Q: The target is 7,8-dihydroneopterin aldolase from Alphaproteobacteria: MKTEIIIRNLRIHGYHGLKEAEKALGQIFEVDITCDMHTDVPPRDVMEDTVCYGEICDLVVSVSENEVFNLIETLAERIASAIFASFPPIQKVRVEIRKPRAPIRHIVNHVGIAIERDRHG

The starting binder is an antibody Fv: VH: QVQLQQSGPRLVRPSQTLSLTCAISGDSVDSDRTVWSWIRQSPSRGLEWLGRTQYTYGWHNDYAVSVKSRITVNPDTSRNQFTLQLNSVTPEDTALYYCARLALQPDGRLSYYWGQGTLVTVSS VL: QSALTQPASVSGSPGQSITISCTGTSSDVGLGDSASWYQQHPDKAPKVLLYDVSERASGVSSRFSGSKSGNTASLTISGLQAEDQADYHCSSYARNGDYVFGGGTKLTVL

In silico complex, binder last:
Amino acid sequence: MKTEIIIRNLRIHGYHGLKEAEKALGQIFEVDITCDMHTDVPPRDVMEDTVCYGEICDLVVSVSENEVFNLIETLAERIASAIFASFPPIQKVRVEIRKPRAPIRHIVNHVGIAIERDRHG
Amino acid sequence: QVQLQQSGPRLVRPSQTLSLTCAISGDSVDSDRTVWSWIRQSPSRGLEWLGRTQYTYGWHNDYAVSVKSRITVNPDTSRNQFTLQLNSVTPEDTALYYCARLALQPDGRLSYYWGQGTLVTVSS
Amino acid sequence: QSALTQPASVSGSPGQSITISCTGTSSDVGLGDSASWYQQHPDKAPKVLLYDVSERASGVSSRFSGSKSGNTASLTISGLQAEDQADYHCSSYARNGDYVFGGGTKLTVL
């Protein structure tokens, strides 16, 4: 059985960026995460048969709080790696990170990046 | 003209809680793109950043690793101030305590302002 | 001890240029562009001179300039004046989110 865990628009305050204003003031980052997993057994109504999306959210917040990165690409890679290390059933992770208040001269809703990682790729 | 007025006791006994207040005029403690910090200075340890508070979709506080277990910074919008609370003090917490403002201006420049400091002595 | 290393003192004559170094690691001074310099006269609060390595704060003379190479930031003061006699502190944001300072440098103008 294949299950997709979906987290959309997890909002985290973080200090990632190259410039002092970003490291000093921080900003809201919007994070989307999709995790693919499968189990060898039919689903039962028990938590040990799945992965808790609340725990994934907690992990994402922890990665962002424990280390400041220059690039959101690096944050995304670290999140994907942390998810694989902490949740063995997960086989694929997509991480999208958006900066809705990025300091650029153009008028946009946001800029951002997305990565997709397979556990063994 | 942003002004910061510090207040609080100048003498605190070991094991007690150090509490200081920084009252703000000319700005709001919940202003966008503004962070409010506490920094202390002692002859033996130099300048040490202790923590900050800011408002973005709610209040966010960050604390230096060295004091994280003992510190709270509390904003107060009704009095337009923010406070430092440092628990379980020892004589090594004796220092000149500063509150400070850092803001991102519309032109992309950073604006810095430090209060004049409050000397707090921790002794029996 | 301080997270960032500065010389304890430097001296110069009026009109000379001097440079104060601030050495950290790839996890602070070498992390991004966040390096700042503060001037502190006796019995006064620190006043920011530079942020983002080389950006002068409002009202700061162009005699103050900054640079960074690897894990070392530098403050250069040209055309030294008597009023430049003060303590100078560097700072940086660190990878763990802390804001860290150097030990300070006392500048004497002779």

How does it sit?

A: The complexes are modelled, so structures and binding outcomes alike are predictions rather than measurements. H: and L: mark the heavy and light chains, each numbered sequentially; target residues have no prefix.

CDR-H2 lies against Arg11, His13, Tyr15 and Ile28, while CDR-H1 reaches Arg101. CDR-H3 and the light chain surround the helix carrying Glu20 to Leu25, and CDR-L3 extends to Glu67 and Val68. This design is the first reference.

Q: What about H:p.Gln54Asn with L:p.Ser36Tyr? H:Gln54 hydrogen-bonds to His13, Tyr15 and the Leu25 backbone, and L:Ser36 to Glu20.

A: Computed binding goes down. L:Tyr36 still bonds to Glu20, but H:Asn54 keeps only Tyr15, perhaps being too short to reach Leu25 as well.

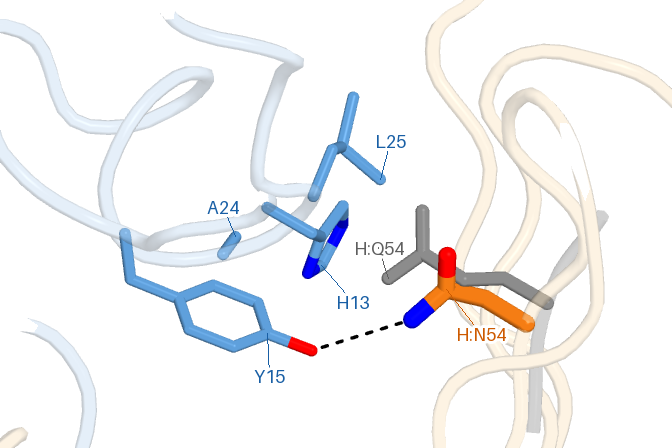
H:p.Gln54Asn, with the old side chain gray, the new one orange, and target His13, Tyr15 and Leu25 blue. Throughout, dashed lines are the polar contacts of just the one model drawn; some don't hold up in repeat predictions, and the text doesn't count them.

Q: And H:p.Leu110Tyr with L:p.Asn96His? The leucine rests against Glu20 and Ala21; the asparagine grazes Asn66.

A: The modelled interface deteriorates. L:His96 bonds to the Asn66 backbone, but H:Tyr110 trades Glu20 for Leu25, and two neighbouring hydrogen bonds to Glu20 disappear. The bulky ring may disturb that fit.

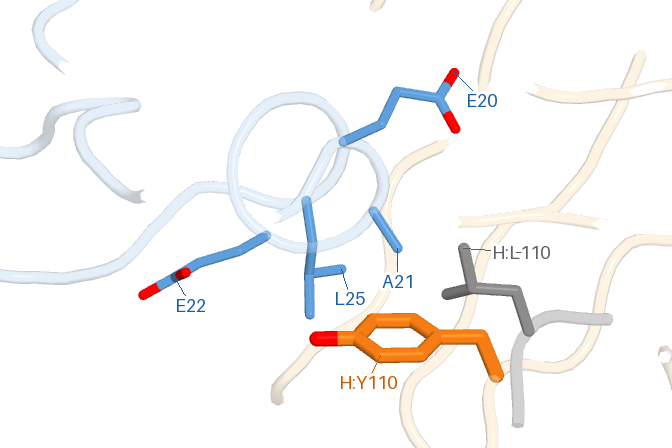
H:p.Leu110Tyr beside target Glu20, Ala21 and Leu25.

Q: H:Thr56 hydrogen-bonds to His13, and L:Ser36 to Glu20. What do H:p.Thr56Gln and L:p.Ser36Asn do?

A: Computed binding stays about level, so the reference stands. H:Gln56 touches His13 and Gln27 and bonds to the Ile28 backbone, while L:Asn36 keeps Glu20. Gains and losses appear to balance.

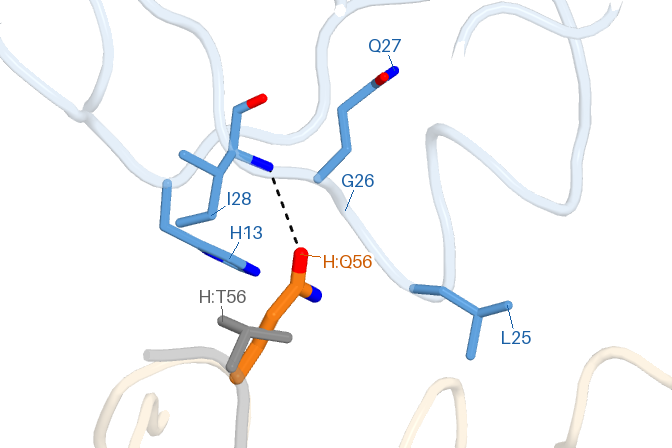
H:p.Thr56Gln with target His13, Gln27 and Ile28.

Q: What about H:p.Leu110Lys with L:p.Ser34Arg? The leucine contacts Glu20 and Ala21, the serine Glu20 and Lys23.

A: This variant is a poorer predicted binder and docks differently. H:Lys110 bonds to the Ala24 backbone, while L:Arg34 meets Tyr15 and the Lys23 backbone. Long, positive side chains may not fit the original arrangement, despite the nearby glutamate.

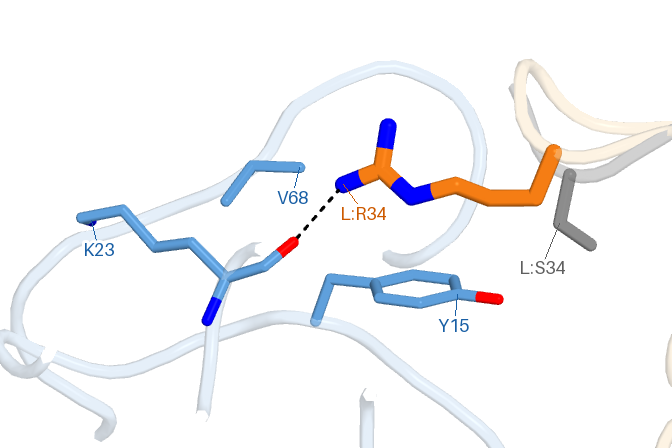
L:p.Ser34Arg near target Tyr15, Lys23 and Val68, with the old binder overlaid on the new pose.

Q: And H:p.Tyr57Phe with H:p.Leu104Ile? The tyrosine bonds to Arg11 and touches Ile28; the leucine touches Leu25.

A: Predicted binding hardly moves. H:Phe57 lies against Ile12, His13 and Ile28, and H:Ile104 keeps Leu25. The new packing may offset the lost hydroxyl bond.

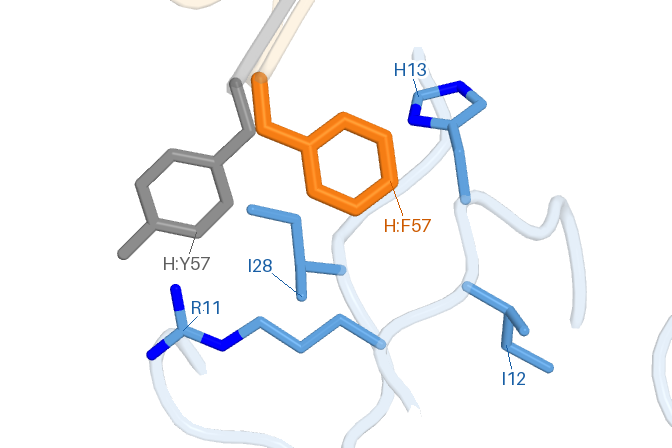
H:p.Tyr57Phe among target Arg11, Ile12, His13 and Ile28.

Q: L:Asp52 hydrogen-bonds with Glu20 despite their like charges, and L:Tyr99 brushes it. What follows from L:p.Asp52Arg and L:p.Tyr99Pro?

A: Computed binding goes down and the pose changes. L:Arg52 meets Tyr15 and the Lys23 backbone instead of Glu20, and L:Pro99 makes no lasting contact. Arginine's bulk or proline's backbone constraint could be responsible.

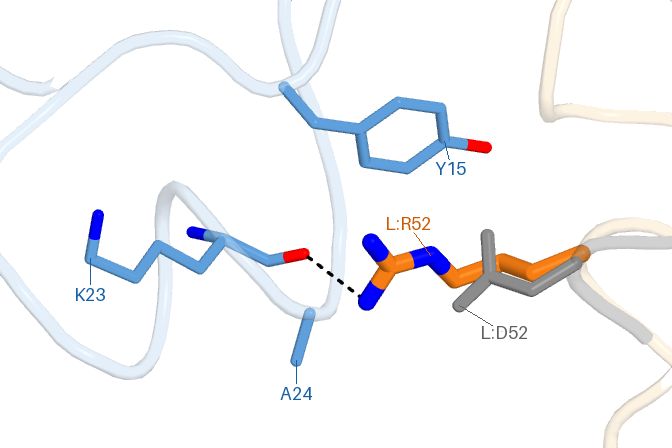
L:p.Asp52Arg near target Tyr15, Lys23 and Ala24, with the old binder overlaid on the new pose.

Q: How about H:p.Tyr57Ile with H:p.Gly108Leu? The tyrosine engages Arg11 and Ile28; the glycine has no stable contact.

A: The modelled interface improves, and this variant becomes the reference. H:Ile57 contacts Arg11, Ile12 and Ile28, while H:Leu108 reaches Pro103, Ile104 and Arg105. Covering that largely nonpolar patch plausibly helps, though neither mutation is isolated.

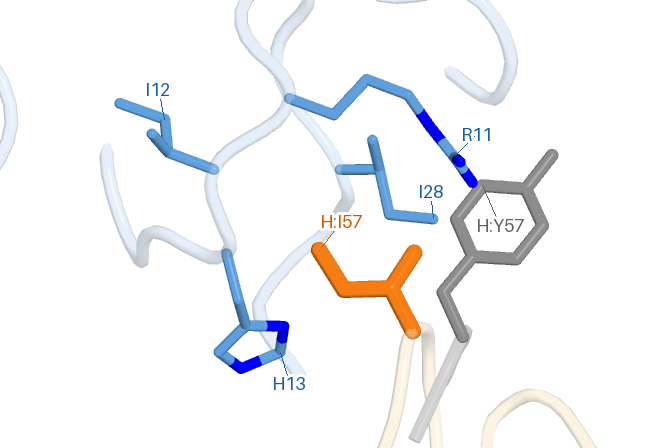
H:p.Tyr57Ile beside target Arg11, Ile12 and Ile28.

Q: Here H:Leu110 touches Glu20 and Ala21, and L:Ser34 touches Lys23. What about H:p.Leu110Val with L:p.Ser34Asn?

A: Computed binding is much the same, and neither is kept. H:Val110 shifts to Leu25 and L:Asn34 retains Lys23, suggesting that modest substitutions fit here.

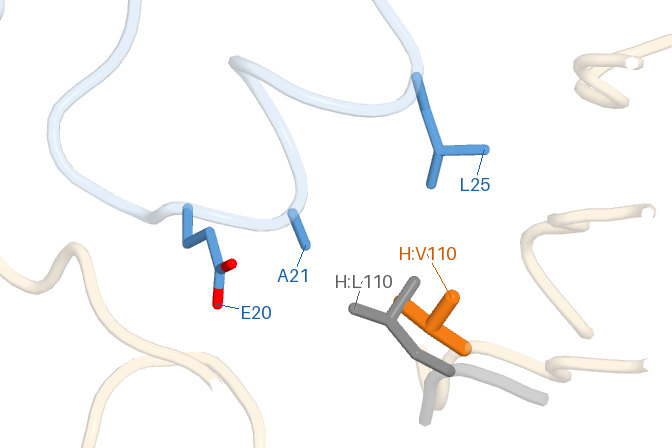
H:p.Leu110Val with target Glu20, Ala21 and Leu25.

Q: And H:p.Asp32Phe with H:p.Leu104His? The aspartate forms a salt bridge with Arg101; the leucine rests on Leu25.

A: Computed binding goes down sharply. No reliable pose emerges, so contacts cannot explain the drop. Removing a charge pair while making a hydrophobic contact more polar may be too costly.

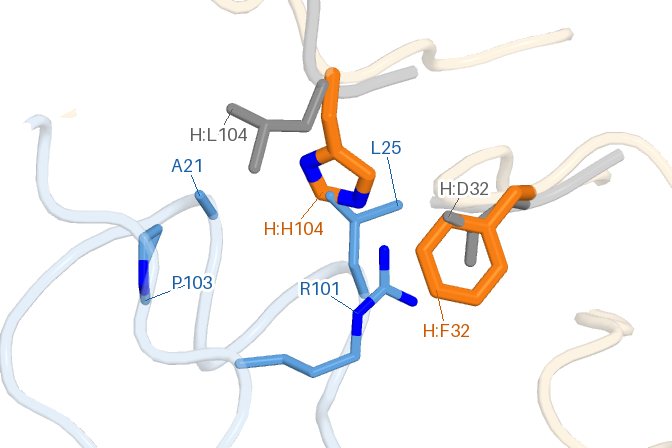
H:p.Asp32Phe and H:p.Leu104His overlaid on the earlier pose, near target Ala21, Leu25, Arg101 and Pro103.

Q: H:Arg52 contacts Tyr15 and the Ala24 backbone, and L:Leu31 touches Asn70. What do H:p.Arg52Ile and L:p.Leu31His do?

A: Predicted binding holds steady, as does the reference. H:Ile52 only skims the target and H:Asp62 loses Tyr15, but L:His31 bonds to Asn70 and the Val68 backbone, possibly compensating.

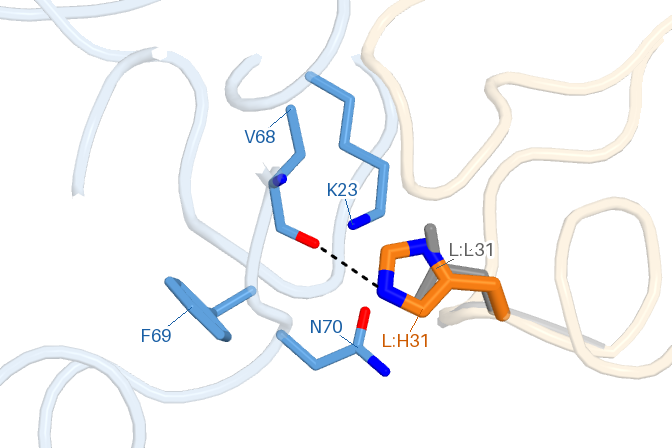
L:p.Leu31His beside target Lys23, Val68 and Asn70.

Q: What about H:p.Arg33Trp with L:p.Arg95Tyr? H:Arg33 bonds to the Arg101 backbone; L:Arg95 pairs with Glu67 and shares a backbone bond with Val68.

A: The result is a poorer predicted binder. H:Trp33 lies against Leu25, Arg101 and Pro103, and L:Tyr95 keeps both neighbours without the salt bridge. Aromatic packing may not repay the combined polar losses.

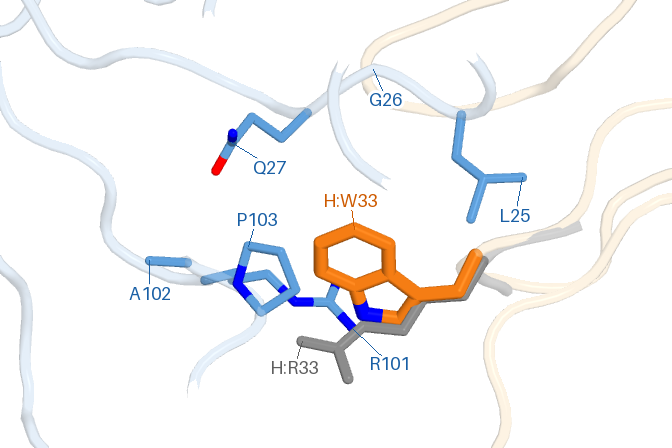
H:p.Arg33Trp among target Leu25, Arg101 and Pro103.

Q: And L:p.Asp33Gly with L:p.Arg95His? The aspartate pairs with Lys19 and shares a backbone bond with Leu18; the arginine holds Glu67 and Val68.

A: Computed binding is essentially unchanged, and the reference stays. L:Gly33 just brushes Leu18, and L:His95 keeps only the Val68 backbone bond. Both salt bridges vanish, suggesting they contribute little.

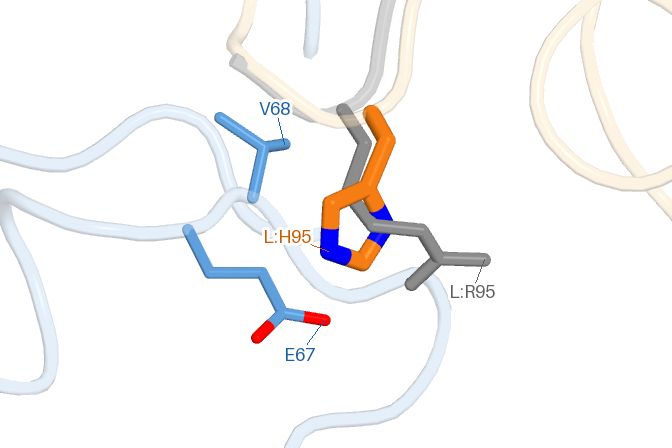
L:p.Arg95His with target Glu67 and Val68.

Q: H:Ile57 touches Arg11, Ile12 and Ile28, and H:His60 touches His13. How do H:p.Ile57Glu and H:p.His60Arg fare?

A: Computed binding goes up, and both join the reference. H:Glu57 forms a salt bridge with Arg11 while still touching Ile28, and H:Arg60 keeps His13. The charge pair may outweigh two hydrogen bonds lost at His13, though either mutation could contribute.

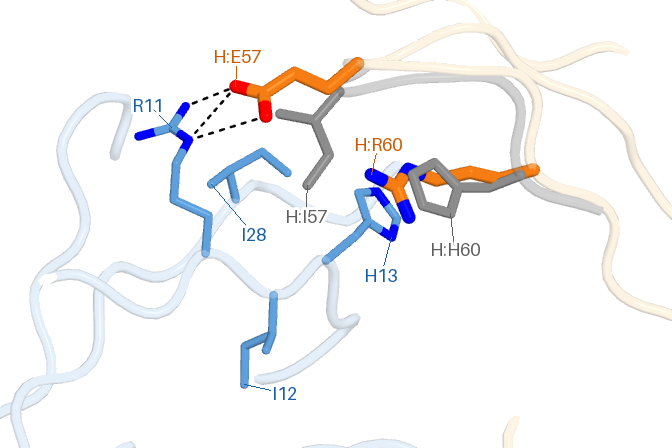
H:p.Ile57Glu and H:p.His60Arg beside target Arg11, His13 and Ile28.

Q: What about H:p.Asp32Leu with H:p.Arg60Leu? The aspartate pairs with Arg101; the arginine lies against His13.

A: The modelled interface deteriorates. H:Leu60 retains His13, but H:Leu32 finds no steady partner and H:Arg33 loses its backbone bond to Arg101. Releasing Arg101 is a likely cause.

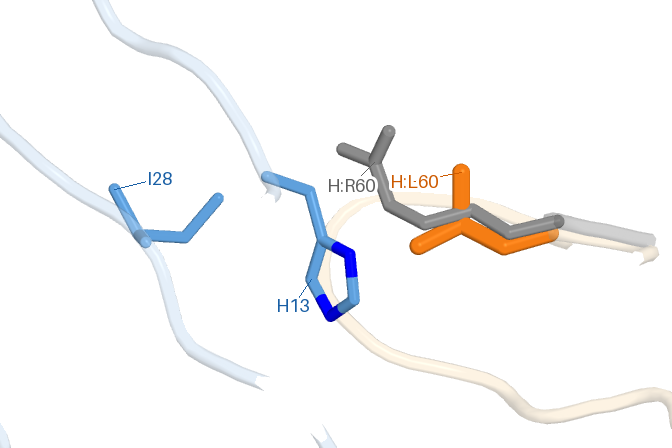
H:p.Arg60Leu near target His13 and Ile28.

Q: And H:p.Arg52Met with L:p.Ser34Glu? The arginine now bonds to Tyr15 and the Ala24 backbone; the serine touches Glu20 and Lys23.

A: Computed binding goes down. H:Met52 touches Tyr15 without either bond. L:Glu34 gains a backbone bond to Leu18 but places negative charge beside Glu20, which may be unfavourable.

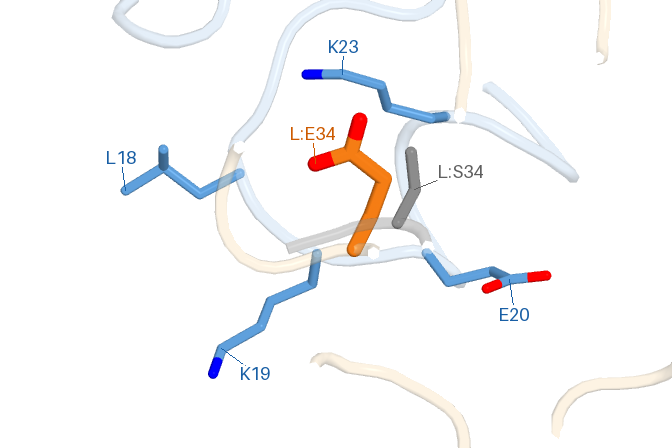
L:p.Ser34Glu among target Leu18, Glu20 and Lys23.

Q: H:Gln54 bonds to Tyr15 and the Leu25 backbone; L:Tyr93 lies against Glu20, Lys23 and Ala24. What about H:p.Gln54Leu with L:p.Tyr93His?

A: This variant is a better predicted binder and becomes the reference. H:Leu54 nestles against Tyr15 and Leu25, while L:His93 keeps the tyrosine's contacts and adds a hydrogen bond to Glu20. Hydrophobic packing, the new bond or both may explain it.

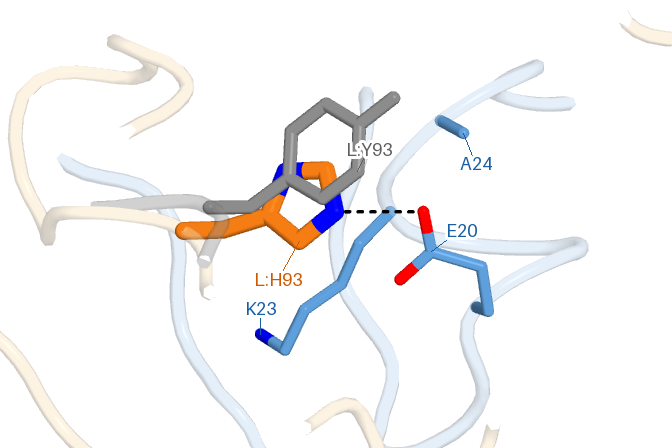
L:p.Tyr93His beside target Glu20, Lys23 and Ala24.

Q: Which design comes out best overall?

A: That last reference, a far better predicted binder than the start: VH: QVQLQQSGPRLVRPSQTLSLTCAISGDSVDSDRTVWSWIRQSPSRGLEWLGRTLYTEGWRNDYAVSVKSRITVNPDTSRNQFTLQLNSVTPEDTALYYCARLALQPDLRLSYYWGQGTLVTVSS VL: QSALTQPASVSGSPGQSITISCTGTSSDVGLGDSASWYQQHPDKAPKVLLYDVSERASGVSSRFSGSKSGNTASLTISGLQAEDQADYHCSSHARNGDYVFGGGTKLTVL

It carries H:p.Gln54Leu, H:p.Tyr57Glu, H:p.His60Arg, H:p.Gly108Leu and L:p.Tyr93His.

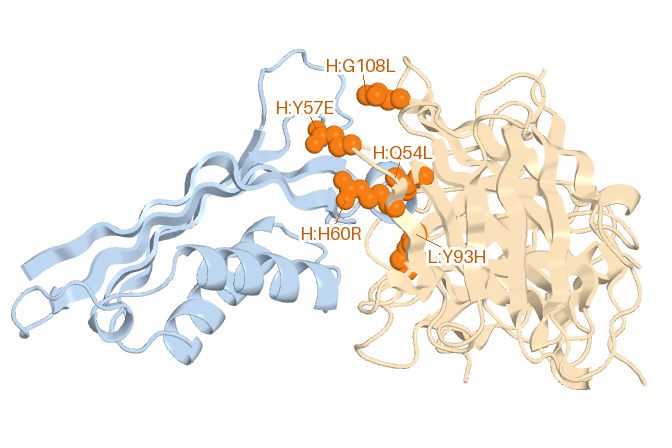
The final complex, with the target pale blue, the binder pale orange and side chains that differ from the start as orange spheres.

Q: What does this target want from a binder?

A: Because the mutations come in pairs, individual roles are inferred. The predictions favor acidic side chains at H:32 and H:57, facing Arg101 and Arg11. They favor aliphatic ones at H:54 against Tyr15 and Leu25, at H:108 against Pro103 to Arg105, and at H:104 and H:110 along the helix. Arginine at H:60 suits His13, while L:Asp52 and L:His93 supply hydrogen bonds to Glu20. The salt bridges to Lys19 and Glu67 seem dispensable.

The predictions disfavor giving up the Arg101 contacts, shortening H:54 to asparagine, and crowding Glu20 with large or long, charged side chains at H:110, L:34, L:36 or L:52.